# A helical minibinder against a DUF6980 domain

The target was a bacterial DUF6980 domain-containing protein, possibly a single domain of it. Its site combined hydrophobic strands with neighbouring loops.

Target sequence: MSDHCCQMMNANLAGGETAIEYIPKFREYGIAVFDGGSSYIVIAHCPWCGVLLPESLREHWFSLLEDRGLEPDDQDIPEALRSDAWWKEAI

Starting 79-residue binder: SRYRSKMREIFALLAQLQNAKDSELIRDIAEALYDMADALLELLEEADPDDKEAKRYKQVAEIIISLAEHIIEEWEKRQ

All structures and effects on binding described here came from prediction, with nothing measured at the bench.

Initially, the binder's first helix laid F11, L14 and Q18 against the target's strands, around I31, I41 and V42. Its third helix ran from R56, against target F34, to H70, against the target's P47–G50 loop. Each candidate was built on the template, meaning the best design so far.

## Candidate 1

In the F11M, S66T, L67K variant, predicted binding was weaker than in the starting template. Binder F11 had rested on target A32, V33 and I41, S66 on P47, and L67 on H45 and P47. Putting a charge where leucine had packed may have been costly, but the candidate could not be placed reliably.

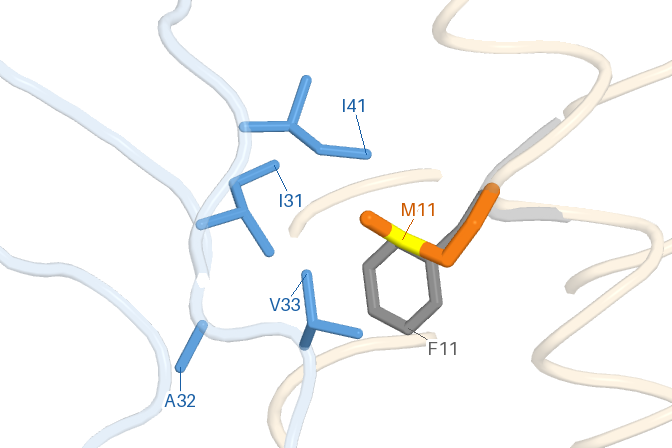
F11M overlaid on the template's pose near target I31, V33 and I41, with the old side chain gray, the new orange and target residues blue. The close-ups each come from a single predicted structure, whose polar contacts are dashed; some don't hold up in repeat predictions, and the text doesn't count them.

## Candidate 2

The F11W and S66K swaps were roughly neutral for predicted affinity, and the template stayed. Both enlarged side chains that had faced the target, near its V33 and P47 respectively. The pose was too uncertain to show how that bulk was accommodated.

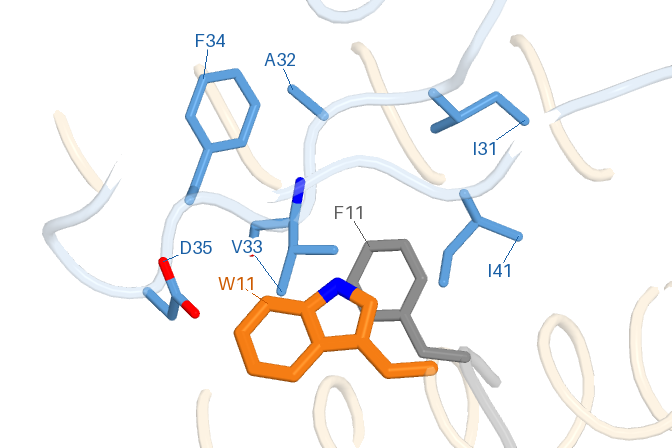
F11W beside target A32, V33, F34 and I41.

## Candidate 3

With A15N, Y57W and H70F, modelled binding was diminished. Binder A15 and Y57 had only grazed the target, whereas H70 had hydrogen-bonded to the backbone of target P47 and W48. Phenylalanine cannot make those bonds, a plausible cause, although no trustworthy pose emerged.

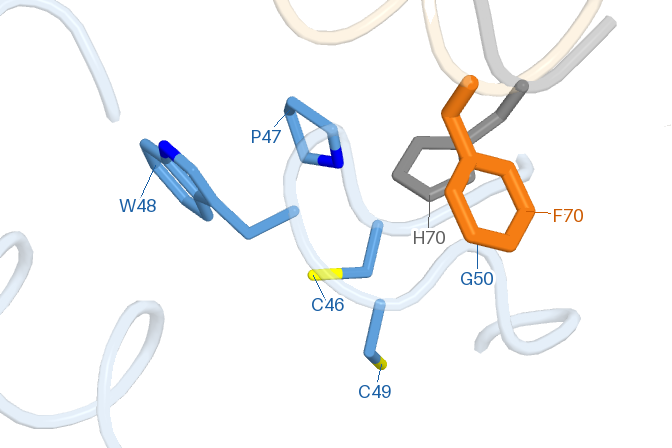
H70F beside the target loop from C46 to G50.

## Candidate 4

The F11W, Q18L, Q59R, V60I variant was predicted to bind more weakly than the template. Binder Q18 had touched target V42, Q59 had hydrogen-bonded to the backbone of target E17 and A19, and V60 had sat against target A19, I31 and F34. With so much altered and the placement unresolved, no single swap could be blamed.

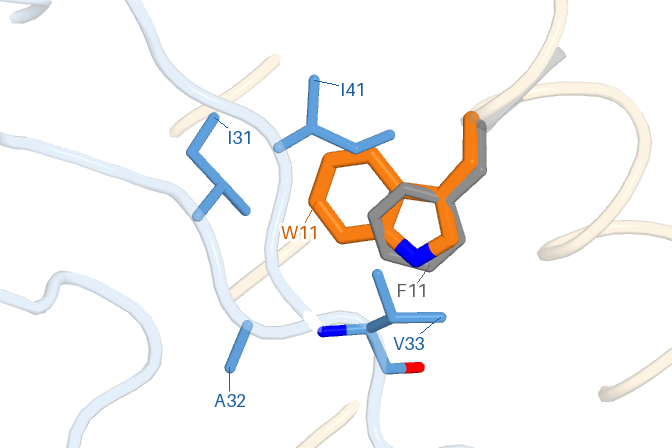
F11W overlaid on the template's pose near target A32, V33 and I41.

## Candidate 5

Together, F11L, Q18I, Q59V and V60F reduced predicted affinity. The same positions now all carried hydrophobic side chains, giving up both glutamines' capacity for hydrogen bonding. Greasiness alone seemed insufficient, though there was again no dependable pose to inspect.

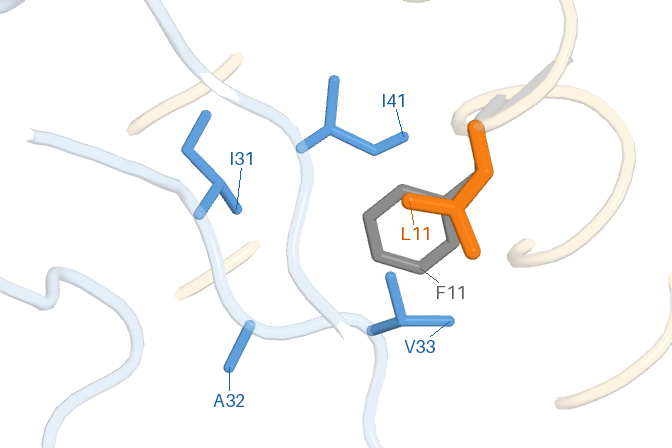
F11L overlaid on the template's pose near target A32, V33 and I41.

## Candidate 6

With Q59L, S66G and I71L, computed binding was enhanced, and this became the template. Binder L59 traded the glutamine's hydrogen bonds for packing against target E17 and T18. L71 reached target H45, where isoleucine had made no lasting contact, while G66 only brushed target P47. Binder I63 also picked up target I20. Broader packing along the helix may have outweighed the lost bonds.

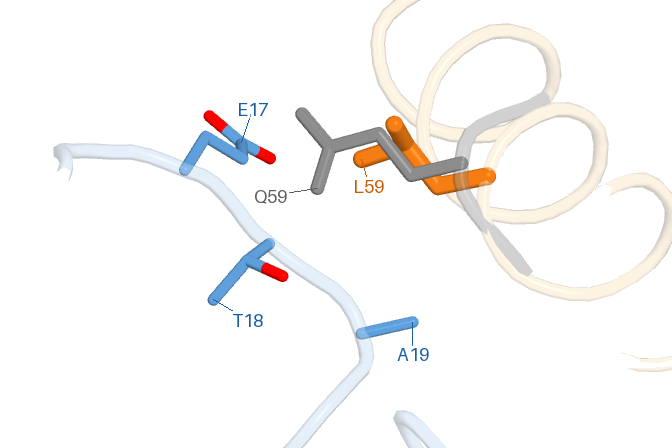
Q59L beside target E17, T18 and A19.

## Candidate 7

In the R56Q, I63P, E73A variant, predicted binding was about as strong as in the template, which was retained. Binder Q56 still met target F34, and position 73 remained outside the interface. P63 kept target I20 and P47 but gave up A19, I31 and W48, and binder H70 lost its hydrogen bond to target P47. The thinner contacts did not explain the even result.

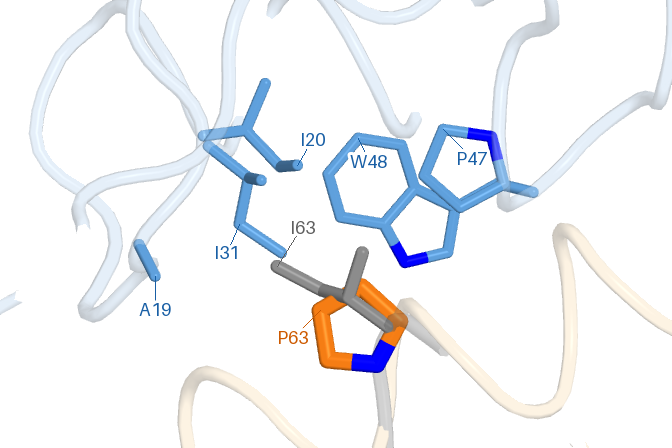
I63P among target A19, I20, I31, P47 and W48.

## Candidate 8

The L13Q, D28R and I63P swaps raised predicted affinity and were carried forward. Binder P63 again touched only target I20 and P47, L59 slipped off target T18, and positions 13 and 28 had no stable target contact before or after. Nothing here accounted for the gain. Proline can bend a helix and D28R reverses a charge, so an indirect effect was conceivable.

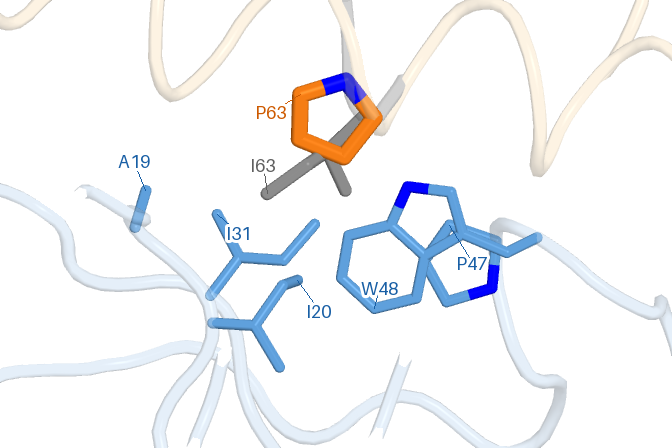
I63P with target A19, I20, I31, P47 and W48.

## Candidate 9

For the A15N, Q18Y, L59M, L71E mutant, modelled binding fell. Binder Q18 had lain against target I41 and V42, hydrogen-bonding to the V42 backbone; tyrosine shifted to I43 and A44. E71 exchanged packing on target H45 for a hydrogen bond, M59 added target T18, and N15 stayed peripheral. The new contacts perhaps failed to repay the lost backbone bond and leucine packing.

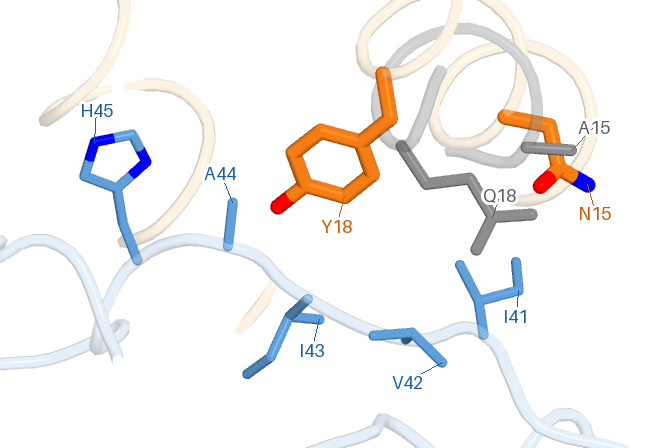
Q18Y and A15N along target I41 to H45.

## Candidate 10

The R56Q, L67I variant was predicted to bind more tightly than the template and replaced it. Binder I67 kept target H45 and P47 and added I43, while I64 came onto target I31. Q56 leaned on target F34 as arginine had. Some contacts lapsed, including binder H70's hydrogen bond to target P47. A better fit for the β-branched isoleucine seemed plausible, but that swap was not tested alone.

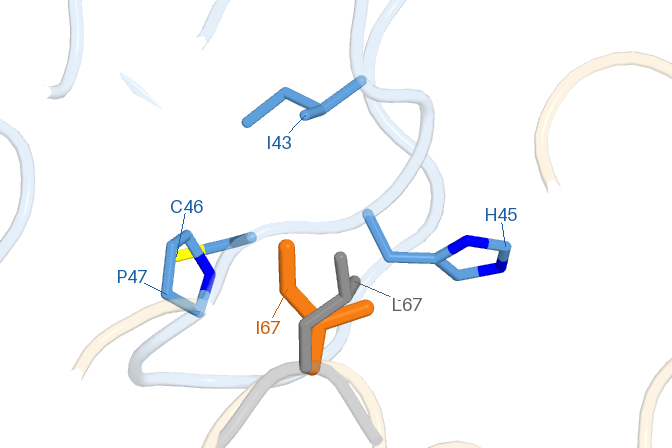
L67I beside target I43, H45 and P47.

## Candidate 11

The R8M, F11V, L14W and V60F swaps enhanced predicted affinity, giving a new template. Binder L14 had touched target I41; tryptophan covered I41 and I43 and hydrogen-bonded to the V42 backbone. The smaller V11 retained target V33 and I41, F60 kept target I31 but left F34, and M8 skimmed target V33. Binder R4 now reached target D35, and M7 met target V33 and F34.

Shrinking position 11 may have made room for the new aromatics and let the first helix settle. V60F had also appeared in the unsuccessful candidate 5, so any benefit probably depended on its neighbours.

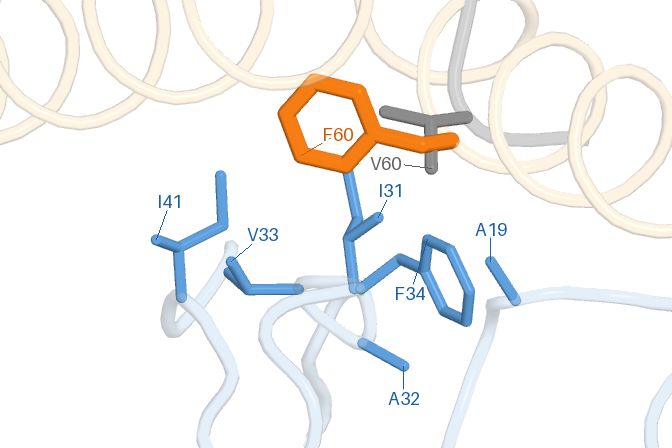
V60F among target A19, I31, F34 and I41.

## Candidate 12

With Q18Y, H70F, L71R and E74T, computed binding dropped sharply, and no reliable pose remained. In the template, Q18 had hydrogen-bonded to the backbone of target V42, and H70 to that of P47 and W48. L71 had rested on target H45, with E74 at the fringe. Replacing both polar anchors was a likely contributor, consistent with candidates 3 and 9.

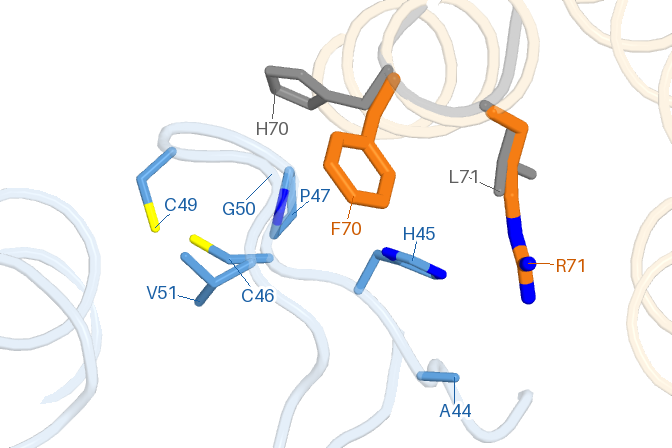
H70F and L71R overlaid on the template's pose near target H45, P47, C49 and G50.

## Candidate 13

In the V11L, Q18M, L59Q variant, predicted binding was far weaker than in the template. Methionine could not reproduce binder Q18's hydrogen bond to target V42, L11 may have fitted less well against target V33 and I41, and Q59 replaced the leucine lying on target E17 and T18. The uncertain pose left these explanations tentative.

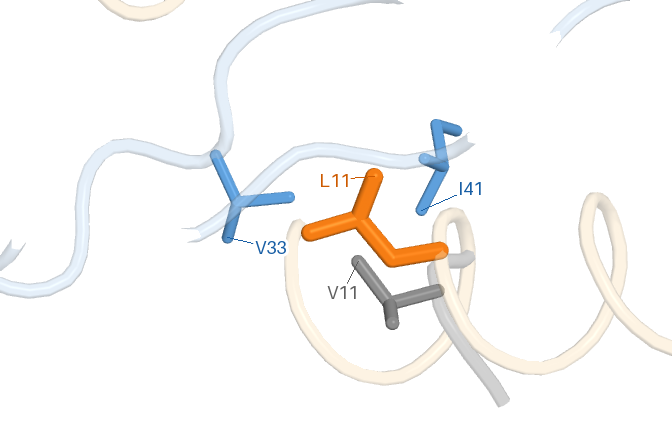
V11L overlaid on the template's pose near target V33 and I41.

## Candidate 14

The V11A and G66K swaps lowered predicted affinity. Alanine scarcely reached target V33 and I41, where valine had packed. Binder K66 engaged target P47 more than glycine had, and H70 also met that proline, but I67 lost target H45. An underfilled hydrophobic patch at position 11 may have outweighed the gains on the loop.

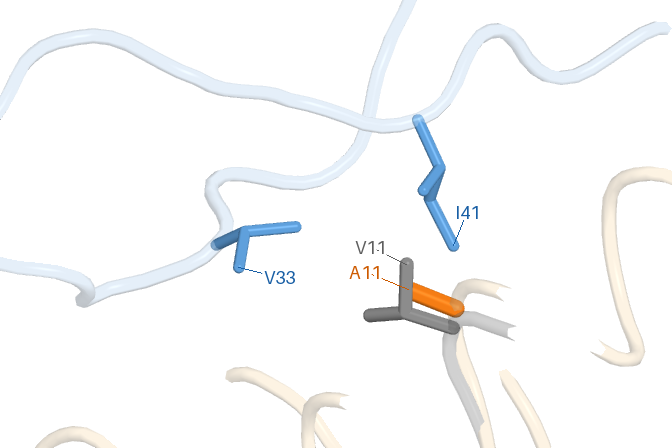
V11A beside target V33 and I41.

## Candidate 15

With A32E and I64L in the binder, modelled binding was diminished. Position 32, on the second helix, made no persistent target contact either way, and L64 still touched target I31. However, binder Q18 lost its hydrogen bond to target V42, and I67 left target H45, suggesting that one or both swaps had shifted the helices.

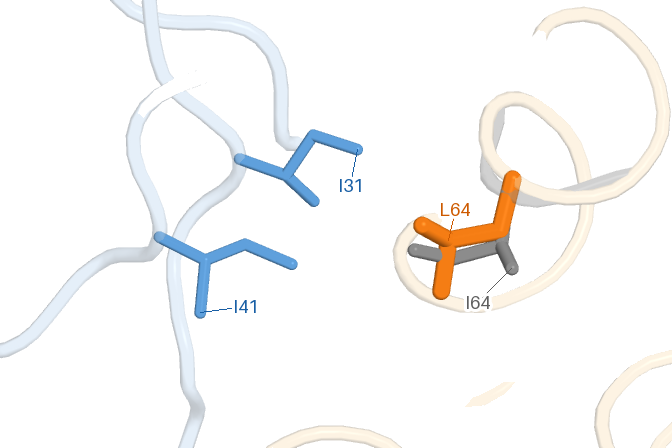
I64L beside target I31 and I41.

## Candidate 16

The Y57F, F60V, E73A variant was predicted to bind far more weakly than the template. Binder F57 remained marginal and position 73 stayed clear of the target. V60 kept target I31 and regained F34, yet binder M7 lost target V33 and F34, and V11 lost target I41. The F60 ring may have been supporting the first helix, although the accompanying swaps could also have mattered.

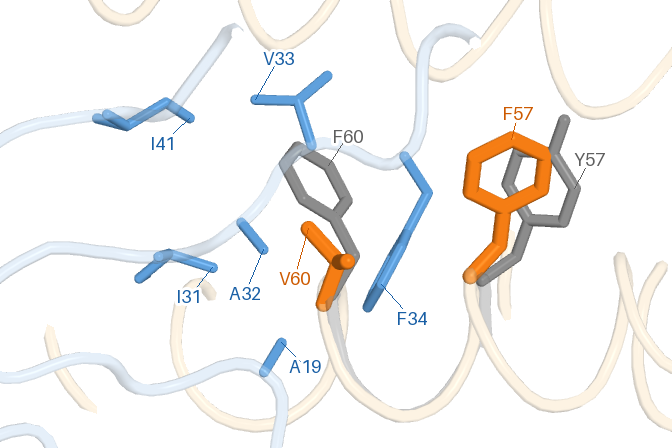
F60V and Y57F near target I31, V33, F34 and I41.

## The final design and what the target favored

Candidate 11 was the best overall, with a confidently modelled interface and far better predicted binding than the start. It carried R8M, F11V, L13Q, L14W, D28R, R56Q, Q59L, V60F, I63P, S66G, L67I and I71L.

Final sequence: SRYRSKMMEIVAQWAQLQNAKDSELIRRIAEALYDMADALLELLEEADPDDKEAKQYKLFAEPIIGIAEHLIEEWEKRQ

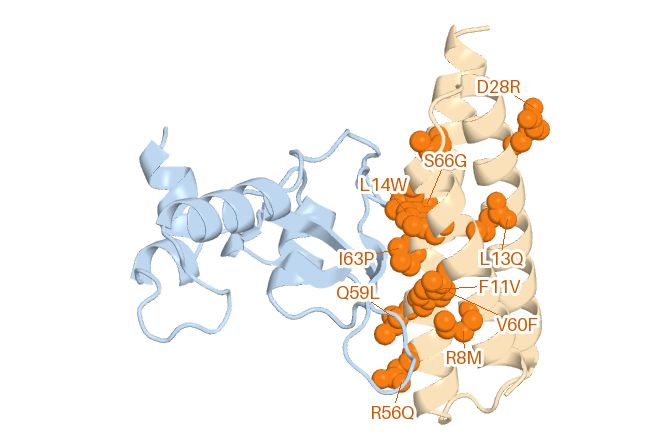
The final complex, with the target pale blue, the binder pale orange and side chains changed from the start as orange spheres.

Because swaps always came in groups, the preferences belonged to combinations. Over the target's I31, V33, I41 and I43, the predictions favored a closely fitted hydrophobic binder face: compact V11, aromatic W14 and F60, and β-branched I64 and I67. Around it, binder M7 and Q56 met target F34, P63 lay against target I20, I31 and P47, and leucines at 59 and 71 extended the packing to target E17, T18 and H45.

The predictions also favored side chains able to hydrogen-bond to the target's exposed backbone, with binder W14 and Q18 at target V42, and H70 at target P47 and W48. They argued against combinations that replaced Q18 or H70, put a charge at 67 or 71, or, once the aromatics were in place, resized V11 or shrank F60.